Mutating a nanobody against a Uma2 family endonuclease

The target is a Uma2 family endonuclease from Chloroflexineae, possibly a single domain of it: MPTITAPPAPAPPAPPSDYSVLPAPAQAWTEADLLRLGHDDHRQYELVRGELRQMSPANSVHGNLEFRFAVALGKYLEQHPLGEGYTGDTGFQLSAEPLTIRSPDLAFIRTERLPTGSRPAFLPLAPDLVIEIVSPSESARTIAEKVSDYLAAGTRLLWIVYPEQQHVHEYRAAHAFHIYHAGDTLDGRDVLPGFRFALAALFG

The starting nanobody, numbered sequentially rather than by an antibody scheme, is: QLQLVESGGGLVQAGGSMRLSCAASGSTYNGAMGWHRQAPGKQRELVAAIKSNNTYYDDSVKGRFTISRDNTKNTVYLQMNSLKVEDTAVYYCARIGGGGIRFTYWGQGTQVTVSS

Backbone model:
Amino acid sequence: MPTITAPPAPAPPAPPSDYSVLPAPAQAWTEADLLRLGHDDHRQYELVRGELRQMSPANSVHGNLEFRFAVALGKYLEQHPLGEGYTGDTGFQLSAEPLTIRSPDLAFIRTERLPTGSRPAFLPLAPDLVIEIVSPSESARTIAEKVSDYLAAGTRLLWIVYPEQQHVHEYRAAHAFHIYHAGDTLDGRDVLPGFRFALAALFG
Amino acid sequence: QLQLVESGGGLVQAGGSMRLSCAASGSTYNGAMGWHRQAPGKQRELVAAIKSNNTYYDDSVKGRFTISRDNTKNTVYLQMNSLKVEDTAVYYCARIGGGGIRFTYWGQGTQVTVSS
């Protein structure tokens, strides 16, 4: 007679997710699907290796820091027309196969890399600079995934902003970063020559 | 075609108050708008900006100036209190172009003169 064993204990509840995953269709998700979903319900969506993720809304602290950073970059670009900056409304195709389209909080692309003529809905390139402002709901795993995706796609300078710690992690390679503290000044390096941004102006 | 028209400028004594208005003609716009100022012989500088509920203020005006927006009137306001002589400038309303972060649409400007 087979031994009857006790049923396994119920799994602990899953931790809260920092995004929702939409069920895959019979065909893979496409760029057109992402555009249609964003247009139809005005929500923020990303594709990550074919997985369609619905992002959590940003909180007011995240929105304010994003805006302050955008203002600083915009002031610089008014005097140094080296390229174009983008807010979180713009998606970038980081990979065609598997399809990955992310919408960073802020991005910058040098002029010589921009498409000529009509601008596609999603830019088919990684930005030269990406700025991501961490929300309280984002896990360390999700942040590491974003860092890996941008750098692998060719982003040259990546700033991950941690509002609670008042830190910025700067990546220029996948496995090395520099930590800037609230009293420090960011440097645009060769991506934004002469750009300097005191973190006291961001976090103050 | 978009036009930004400033109003409300003029002469005011130091310590006084003034409110600037910027009416936008054309389509409703949900992106960032702002106020710049330019004093004679100086570079144009961003004074305040607003996008949704997020605001930015230059350190020289924090606590004295308030930017606000009425989307039903497609109008942005700058309330200027405790005015100082160094606030004297031409004030320009501006708006960011679509998808970008630079101010690309500009009004004609309105003069604000603060006398001692």
């Amino acid at each position: 007679m087979p031994t009857i064993t006790a049923p396994p204990a119920p799994a602990p509840p899953a931790p809260p997710s920092d995004y929702s995953v939409l069920p895959a269709p019979a065909q893979a998700w496409t760029e057109a699907d992402l555009l249609r979903l964003g247009h139809d319900d005005h929500r923020q969506y990303e594709l990550v290796r074919g997985e369609l993720r619905q992002m959590s809304p940003a909180n007011s602290v995240h929105g304010n820091l994003e805006f302050r950073f955008a203002v600083a970059l915009g002031k610089y670009l008014e005097q140094h027309p080296l390229g174009e900056g983008y807010t979180g409304d713009t998606g970038f195709q980081l990979s065609a196969e598997p399809l990955t389209i992310r919408s960073p909080d802020l991005a910058f692309i040098r002029t010589e890399r921009l498409p000529t003529g009509s601008r596609p809905a999603f830019l088919p390139l990684a930005p030269d600079l990406v700025i991501e402002i961490v929300s309280p709901s984002e896990s360390a795993r999700t942040i590491a995934e974003k860092v890996s995706d941008y750098l692998a796609a060719g982003t040259r300078l990546l700033w991950i902003v941690y509002p609670e710690q008042q830190h910025v992690h700067e990546y220029r390679a996948a496995h090395a970063f520099h930590i800037y503290h609230a009293g420090d000044t960011l440097d645009g390096r060769d991506v934004l020559p002469g750009f300097r941004f005191a973190l006291a102006a961001l976090f103050g | 075609q978009l036009q930004l028209v400033e109003s409300g400028g003029g002469l005011v004594q130091a310590g006084g108050s003034m409110r600037l208005s910027c009416a936008a003609s054309g389509s409703t716009y949900n992106g960032a708008m702002g106020w710049h100022r330019q004093a004679p012989g100086k570079q144009r500088e961003l004074v305040a900006a607003i996008k949704s509920n997020n605001t930015y203020y230059d350190d020289s005006v924090k606590g004295r100036f308030t930017i606000s927006r009425d989307n039903t009137k497609n109008t942005v306001y700058l309330q200027m209190n405790s005015l100082k002589v160094e606030d004297t400038a031409v004030y320009y309303c501006a708006r960011i172009g679509g998808g970008g972060i630079r101010f690309t649409y500009w009004g004609q400007g309105t003069q604000v003169t603060v006398s001692s």

All structures and binding effects described here are computed predictions, not measurements.

The first round makes R102V in the binder's CDR3, where Arg102 lies against Leu77 and Glu78 on a target helix. For the binder carrying R102V, the predicted association is favored over that of the starting design. Val102 keeps only the Leu77 contact, which suggests that a compact side chain serves this spot better than a long, flexible, charged one. The variant becomes the working design.

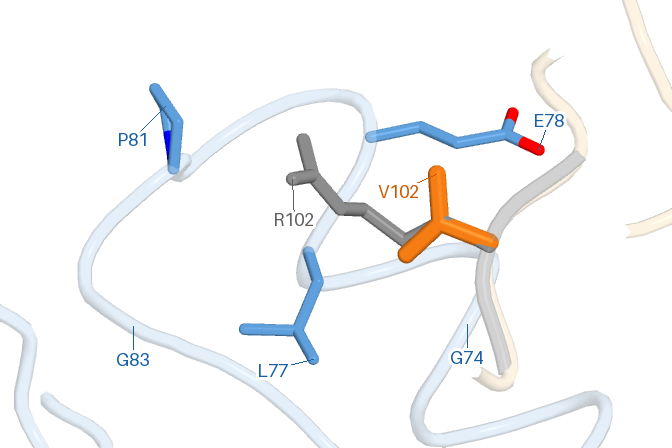
R102V near target Leu77 and Glu78, with the old side chain in gray, the new one in orange and target residues in blue. The close-ups each come from a single predicted structure, whose polar contacts are dashed; a bond that most other predictions lack is treated as absent in the text.

The next round tries V102T, replacing the valine that rests on target Leu77. Against the working design, the variant roughly ties on predicted affinity. Thr102 touches target Gly74, Leu77 and Glu78, but the wider contact brings no clear gain. Threonine resembles valine in shape, so size may matter more here than polarity. Val102 stays.

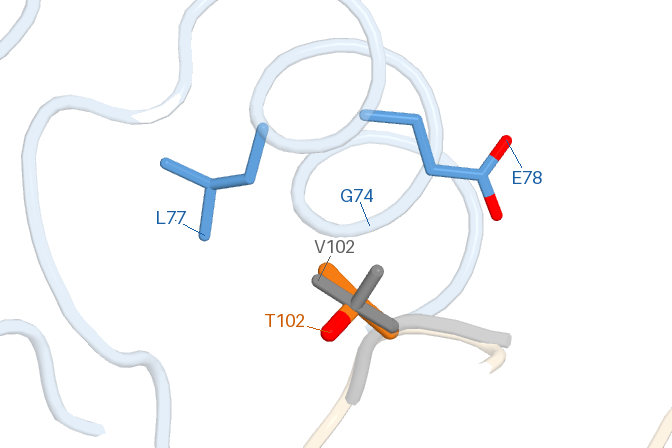
V102T beside target Gly74, Leu77 and Glu78.

I50M+Y56T alters CDR2, where Ile50 only grazes target Phe67, while Tyr56 lies on Phe67 and Val71 and hydrogen-bonds to Lys75. The pair pushes predicted binding sharply downward. Met50 remains peripheral, Thr56 keeps both nonpolar contacts without the hydrogen bond, and binder Asn54 loses touch with target Gly63. Losing the tyrosine or disturbing the nanobody's own packing at position 50 could be responsible. Neither mutation is kept.

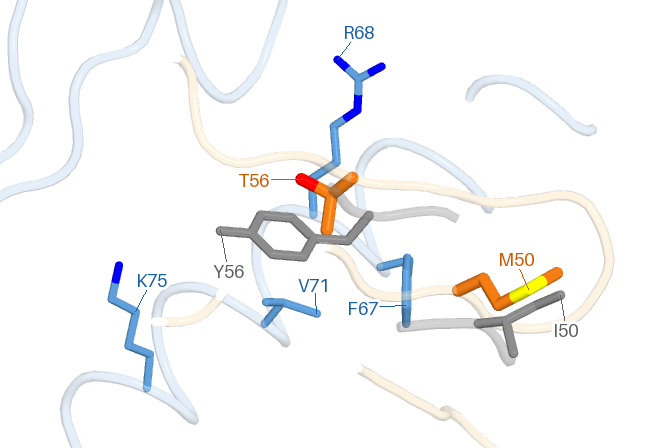
I50M+Y56T with target Phe67, Arg68, Val71 and Lys75.

In K51M+N54T, both original residues contact target Phe67, and Asn54 also sits against target Gly63 and Asn64, hydrogen-bonding to their backbone. Modelling the pair suggests much poorer binding. The variant cannot be placed reliably on the target, so there are no new contacts to interpret, and neither mutation can be singled out. The working design is unchanged.

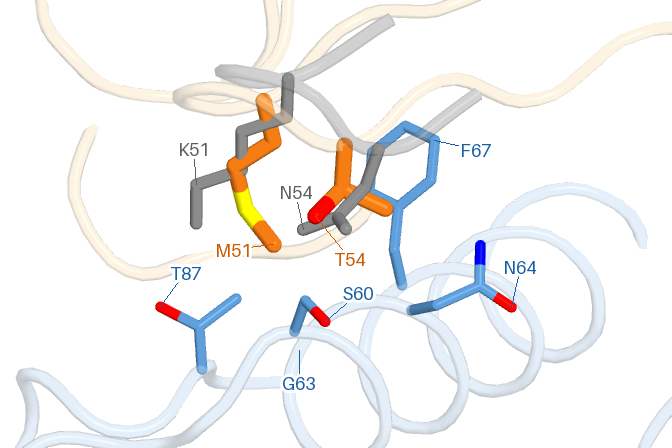
K51M+N54T with target Gly63, Asn64 and Phe67.

I50W+G99N enlarges two lightly engaged binder residues: Ile50 near target Phe67, and Gly99, which skims target Gly85, Tyr86, Thr87 and Thr90. For this binder, the computed association is disfavored relative to the working design. Asn99 forms a backbone hydrogen bond with Thr87 and another hydrogen bond to Thr90, while Trp50 still hardly reaches Phe67. These contacts do not explain the loss, though the bulky tryptophan may strain the nanobody. The pair is dropped.

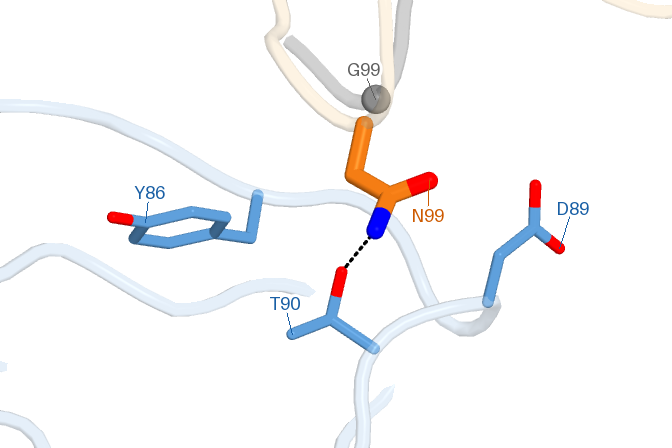
G99N near target Tyr86, Asp89 and Thr90.

N54F+Y56T replaces two hydrogen-bonding residues of CDR2, Asn54 at the target's Gly63 and Asn64 backbone and Tyr56 at its Lys75. Against the working design, the variant loses on predicted affinity. Phe54 spreads over target Ser60, Gly63, Asn64 and Phe67, while Thr56 leaves Phe67 and holds only Val71. The new ring apparently does not repay the lost ring and hydrogen bonds, and the variant is set aside.

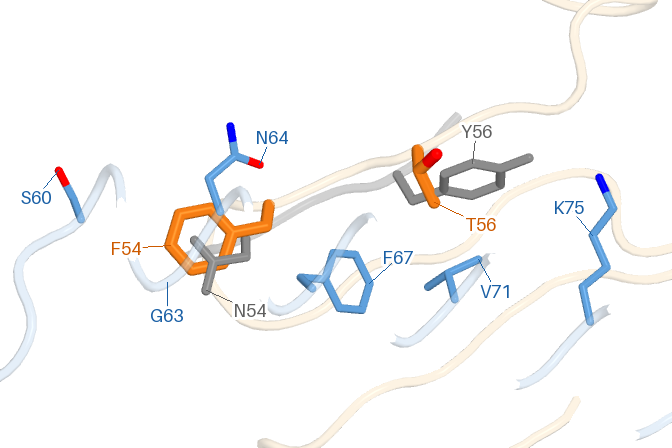
N54F+Y56T with target Ser60, Gly63, Asn64, Phe67, Val71 and Lys75.

F103A removes a CDR3 ring that only brushes target Glu78. This single mutation drives predicted binding steeply downward, and no dependable bound arrangement emerges. So faint a contact cannot readily explain the effect. Phe103 more likely supports the shape of CDR3 from within the nanobody, and it is retained.

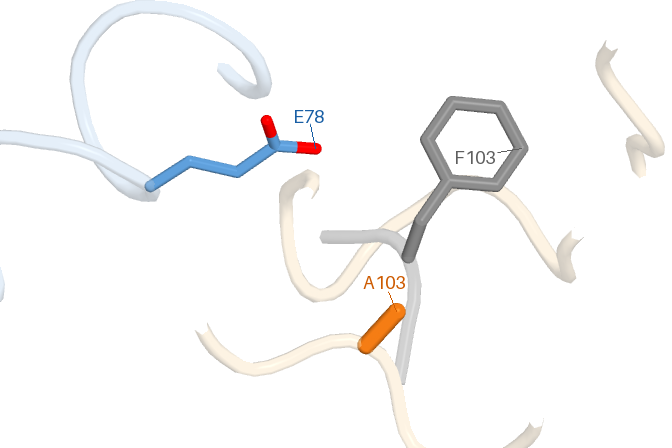
F103A, laid onto the earlier design's pose, near target Glu78.

N54V+I101L changes Asn54, with its hydrogen bonds to the target backbone, and Ile101, which nestles among target Leu73, Gly74, Leu77 and Gly85. The calculation suggests poorer binding. Val54 keeps the same neighbors without the hydrogen bonds, and Leu101 reaches target Ala70 but leaves Gly74 and Leu77. Either the lost polar contacts or leucine's different branching could account for the result. Neither mutation goes forward.

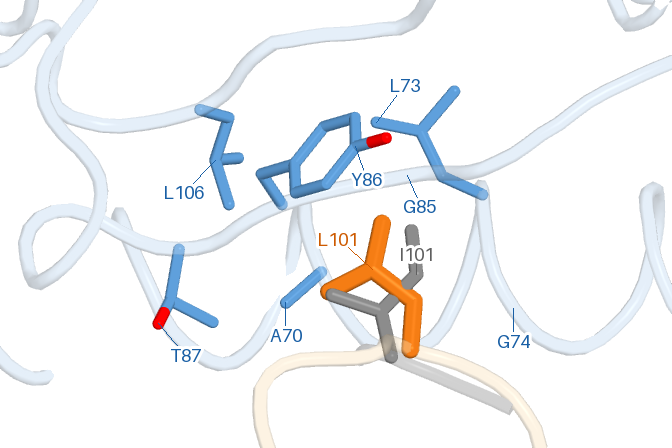
I101L among target Ala70, Leu73, Gly74 and Gly85.

G100R+I101V shortens that same isoleucine and adds a side chain at Gly100, which scarcely meets target Gly85 and Thr87. With these mutations, the predicted association is favored over that of the working design. Arg100 forms a salt bridge with target Glu84 and lies on Tyr86, despite the like charge of target Arg119 nearby. Val101 fits against target Ala70, Leu73, Gly74 and Gly85. Binder His36 and Gly99 gain hydrogen bonds to target Glu78 and Thr87, respectively, while binder Ala32 withdraws from Phe67 and Asn54 from Gly63. The salt bridge is a plausible source of the gain, although the mutations are not separated. Both enter the working design.

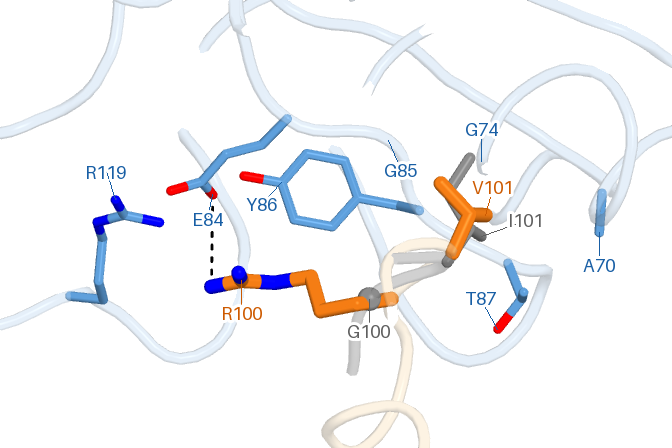
G100R+I101V with target Ala70, Gly74, Glu84, Tyr86 and Arg119.

A32I+I96T involves Ala32 in CDR1, now only marginally in reach of target Phe67, and Ile96 in CDR3, which has no persistent target contact. Against the working design, the variant wins on predicted affinity. Ile32 presses on Phe67, and binder Tyr56 gains contact with that ring, while Thr96 stays out of the interface. Fuller burial of the phenylalanine may explain the improvement, but an indirect effect of Thr96 is also possible. Both are carried forward.

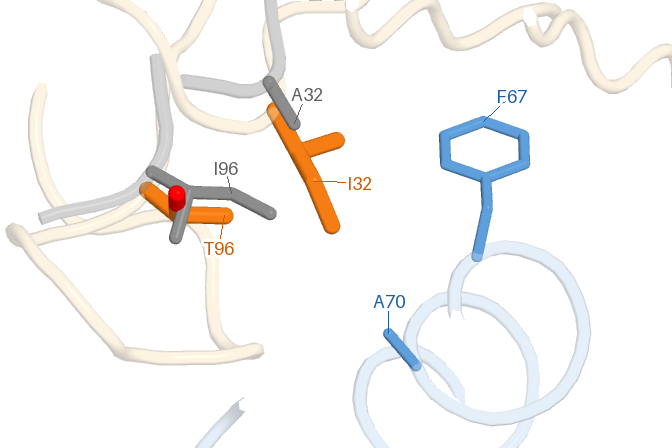
A32I+I96T with target Phe67 and Ala70.

N54M+Y56T returns to CDR2, where Asn54 now hydrogen-bonds to target Asn64 and Tyr56 to target Lys75, and both touch Phe67. The pair moves predicted binding essentially nowhere. Both hydrogen bonds disappear, but Met54 covers target Gly63, Asn64 and Phe67, Thr56 holds Phe67 and Val71, and binder Ala49 closes on Phe67. Nonpolar packing may offset the polar losses, so neither original residue looks indispensable in this background. The working design stays as it is.

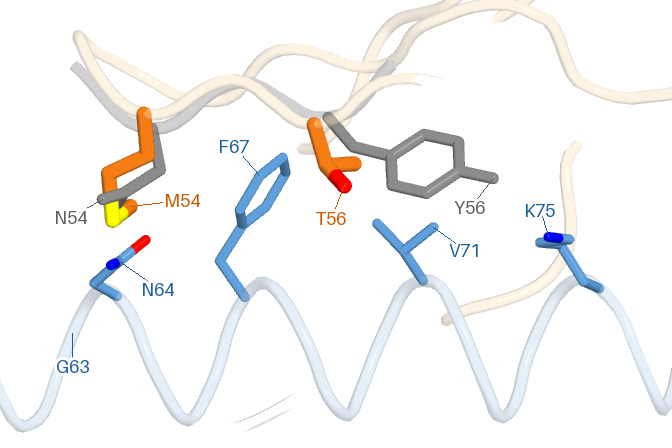
N54M+Y56T with target Gly63, Asn64, Phe67, Val71 and Lys75.

T55Y+V102W puts aromatic rings in place of Thr55, at the fringe of target Phe67, and Val102, on target Leu77. Modelling points to far poorer binding. Tyr55 remains marginal, whereas Trp102 abandons Leu77 for target Glu84 and Gly85. This shift fits a preference for small side chains at position 102, though Tyr55 may share the blame. The pair is discarded.

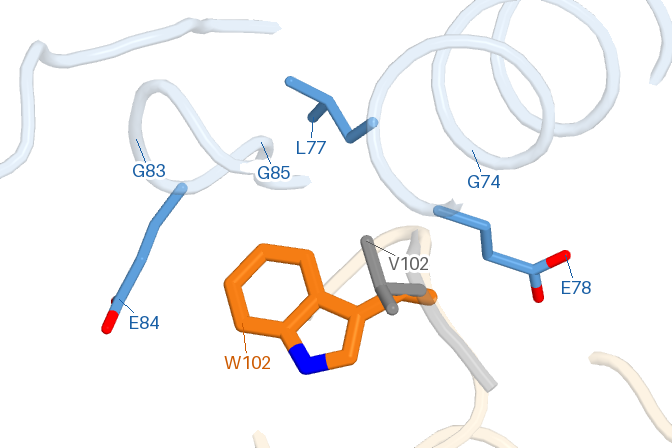
V102W with target Leu77, Glu78, Glu84 and Gly85.

T55I+R100G changes the peripheral Thr55 and removes the arginine that engages target Glu84 and Tyr86. For this binder, the predicted association is disfavored relative to the working design. Gly100 merely skirts target Gly85 and Thr87, Ile55 adds little contact, and binder Asn54 loses its hold on target Asn64. The missing salt bridge is a likely cause, possibly along with a disturbance of CDR2. Thr55 and Arg100 remain.

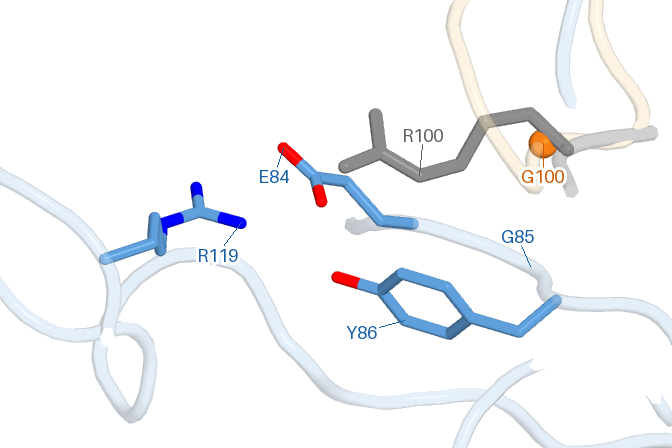
R100G with target Glu84, Gly85, Tyr86 and Arg119.

A49L enlarges a CDR2 alanine that lies just within reach of target Phe67 and Val71. Against the working design, the variant loses on computed affinity. Leu49 makes firm contact with Val71, but the hydrogen bond from binder His36 to target Glu78 is lost. The larger side chain may wedge the surfaces apart, and Ala49 is kept.

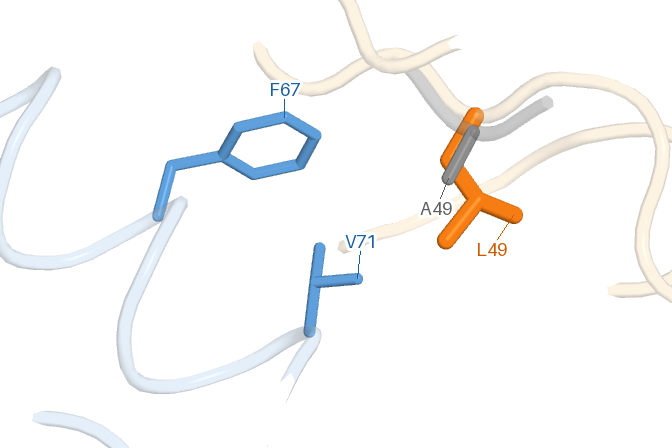
A49L beside target Phe67 and Val71.

K51L replaces the CDR2 lysine that rests against target Phe67. The mutation leaves predicted binding about where it is. Leu51 makes the same contact, suggesting that lysine contributes through its hydrocarbon stem more than its charge. Loss of that charge alone is therefore unlikely to explain the earlier result with K51M+N54T. Lys51 stays.

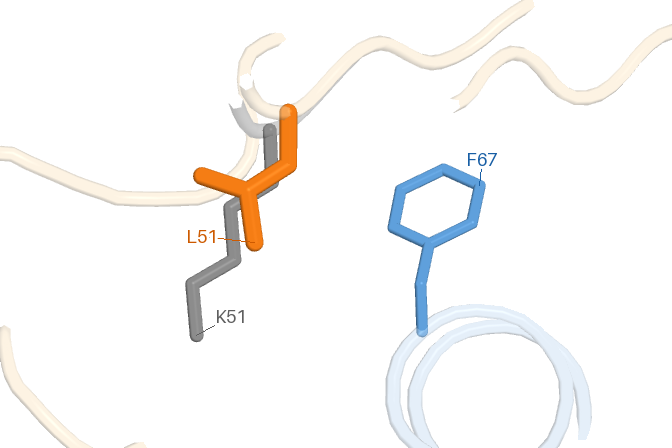
K51L against target Phe67.

Y56F+R100G removes the tyrosine hydroxyl that bonds to target Lys75, along with the arginine that meets target Glu84 and Tyr86. The prediction is for poorer binding. Phe56 still touches target Phe67, Val71 and Lys75, but Gly100 makes only glancing contact, and binder His36 loses its bond to target Glu78. Both variants that remove Arg100 fare worse, which implicates the arginine without isolating it. Neither mutation is adopted.

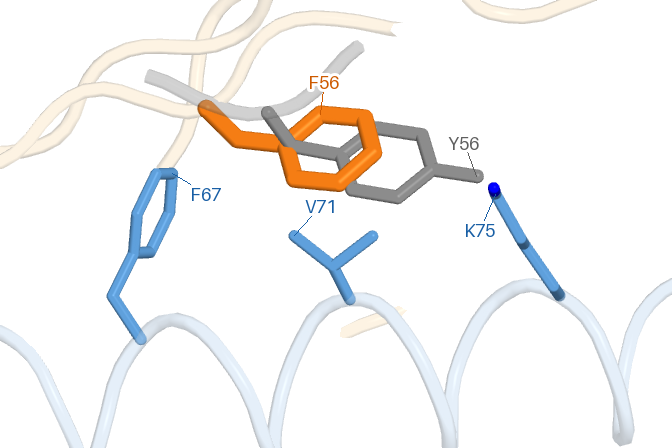
Y56F with target Phe67, Val71 and Lys75.

The best design overall carries A32I+I96T+G100R+I101V+R102V. It is predicted to bind far better than the starting nanobody, and its interface is modelled with confidence. Its sequence is: QLQLVESGGGLVQAGGSMRLSCAASGSTYNGIMGWHRQAPGKQRELVAAIKSNNTYYDDSVKGRFTISRDNTKNTVYLQMNSLKVEDTAVYYCARTGGGRVVFTYWGQGTQVTVSS

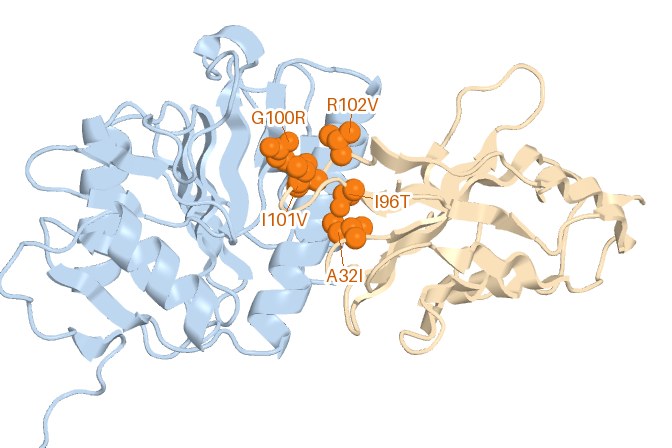
The final complex, with the target in pale blue, the binder in pale orange and the side chains that differ from the start as orange spheres.

Taken together, the predictions favor a binder that surrounds target Phe67 with nonpolar surface, supplied here by Ile32, the stem of Lys51 and the ring of Tyr56, which also covers target Val71. Leucine serves about as well at position 51. Binder Asn54 and Tyr56 add hydrogen bonds to target Asn64 and Lys75, and among the variants that replace either, only the one pairing Met54 with Thr56 holds level. From the framework, Leu46 rests on target Lys75 and His36 bonds to target Glu78.

In CDR3, the predictions favor backbone hydrogen bonds from Gly99 and Val101 to target Thr87 and Gly85, an arginine at position 100 that reaches target Glu84 and Tyr86, and compact, branched side chains against the target helix: valine at 101 and valine or threonine at 102. They argue against enlarging binder Ala49 to leucine and against stripping the ring from Phe103, however little of the target it touches. Less certainly, because the evidence comes from paired mutations, they also disfavor replacing Ile50 or Thr55, returning position 100 to glycine, and placing a bulky aromatic at 102.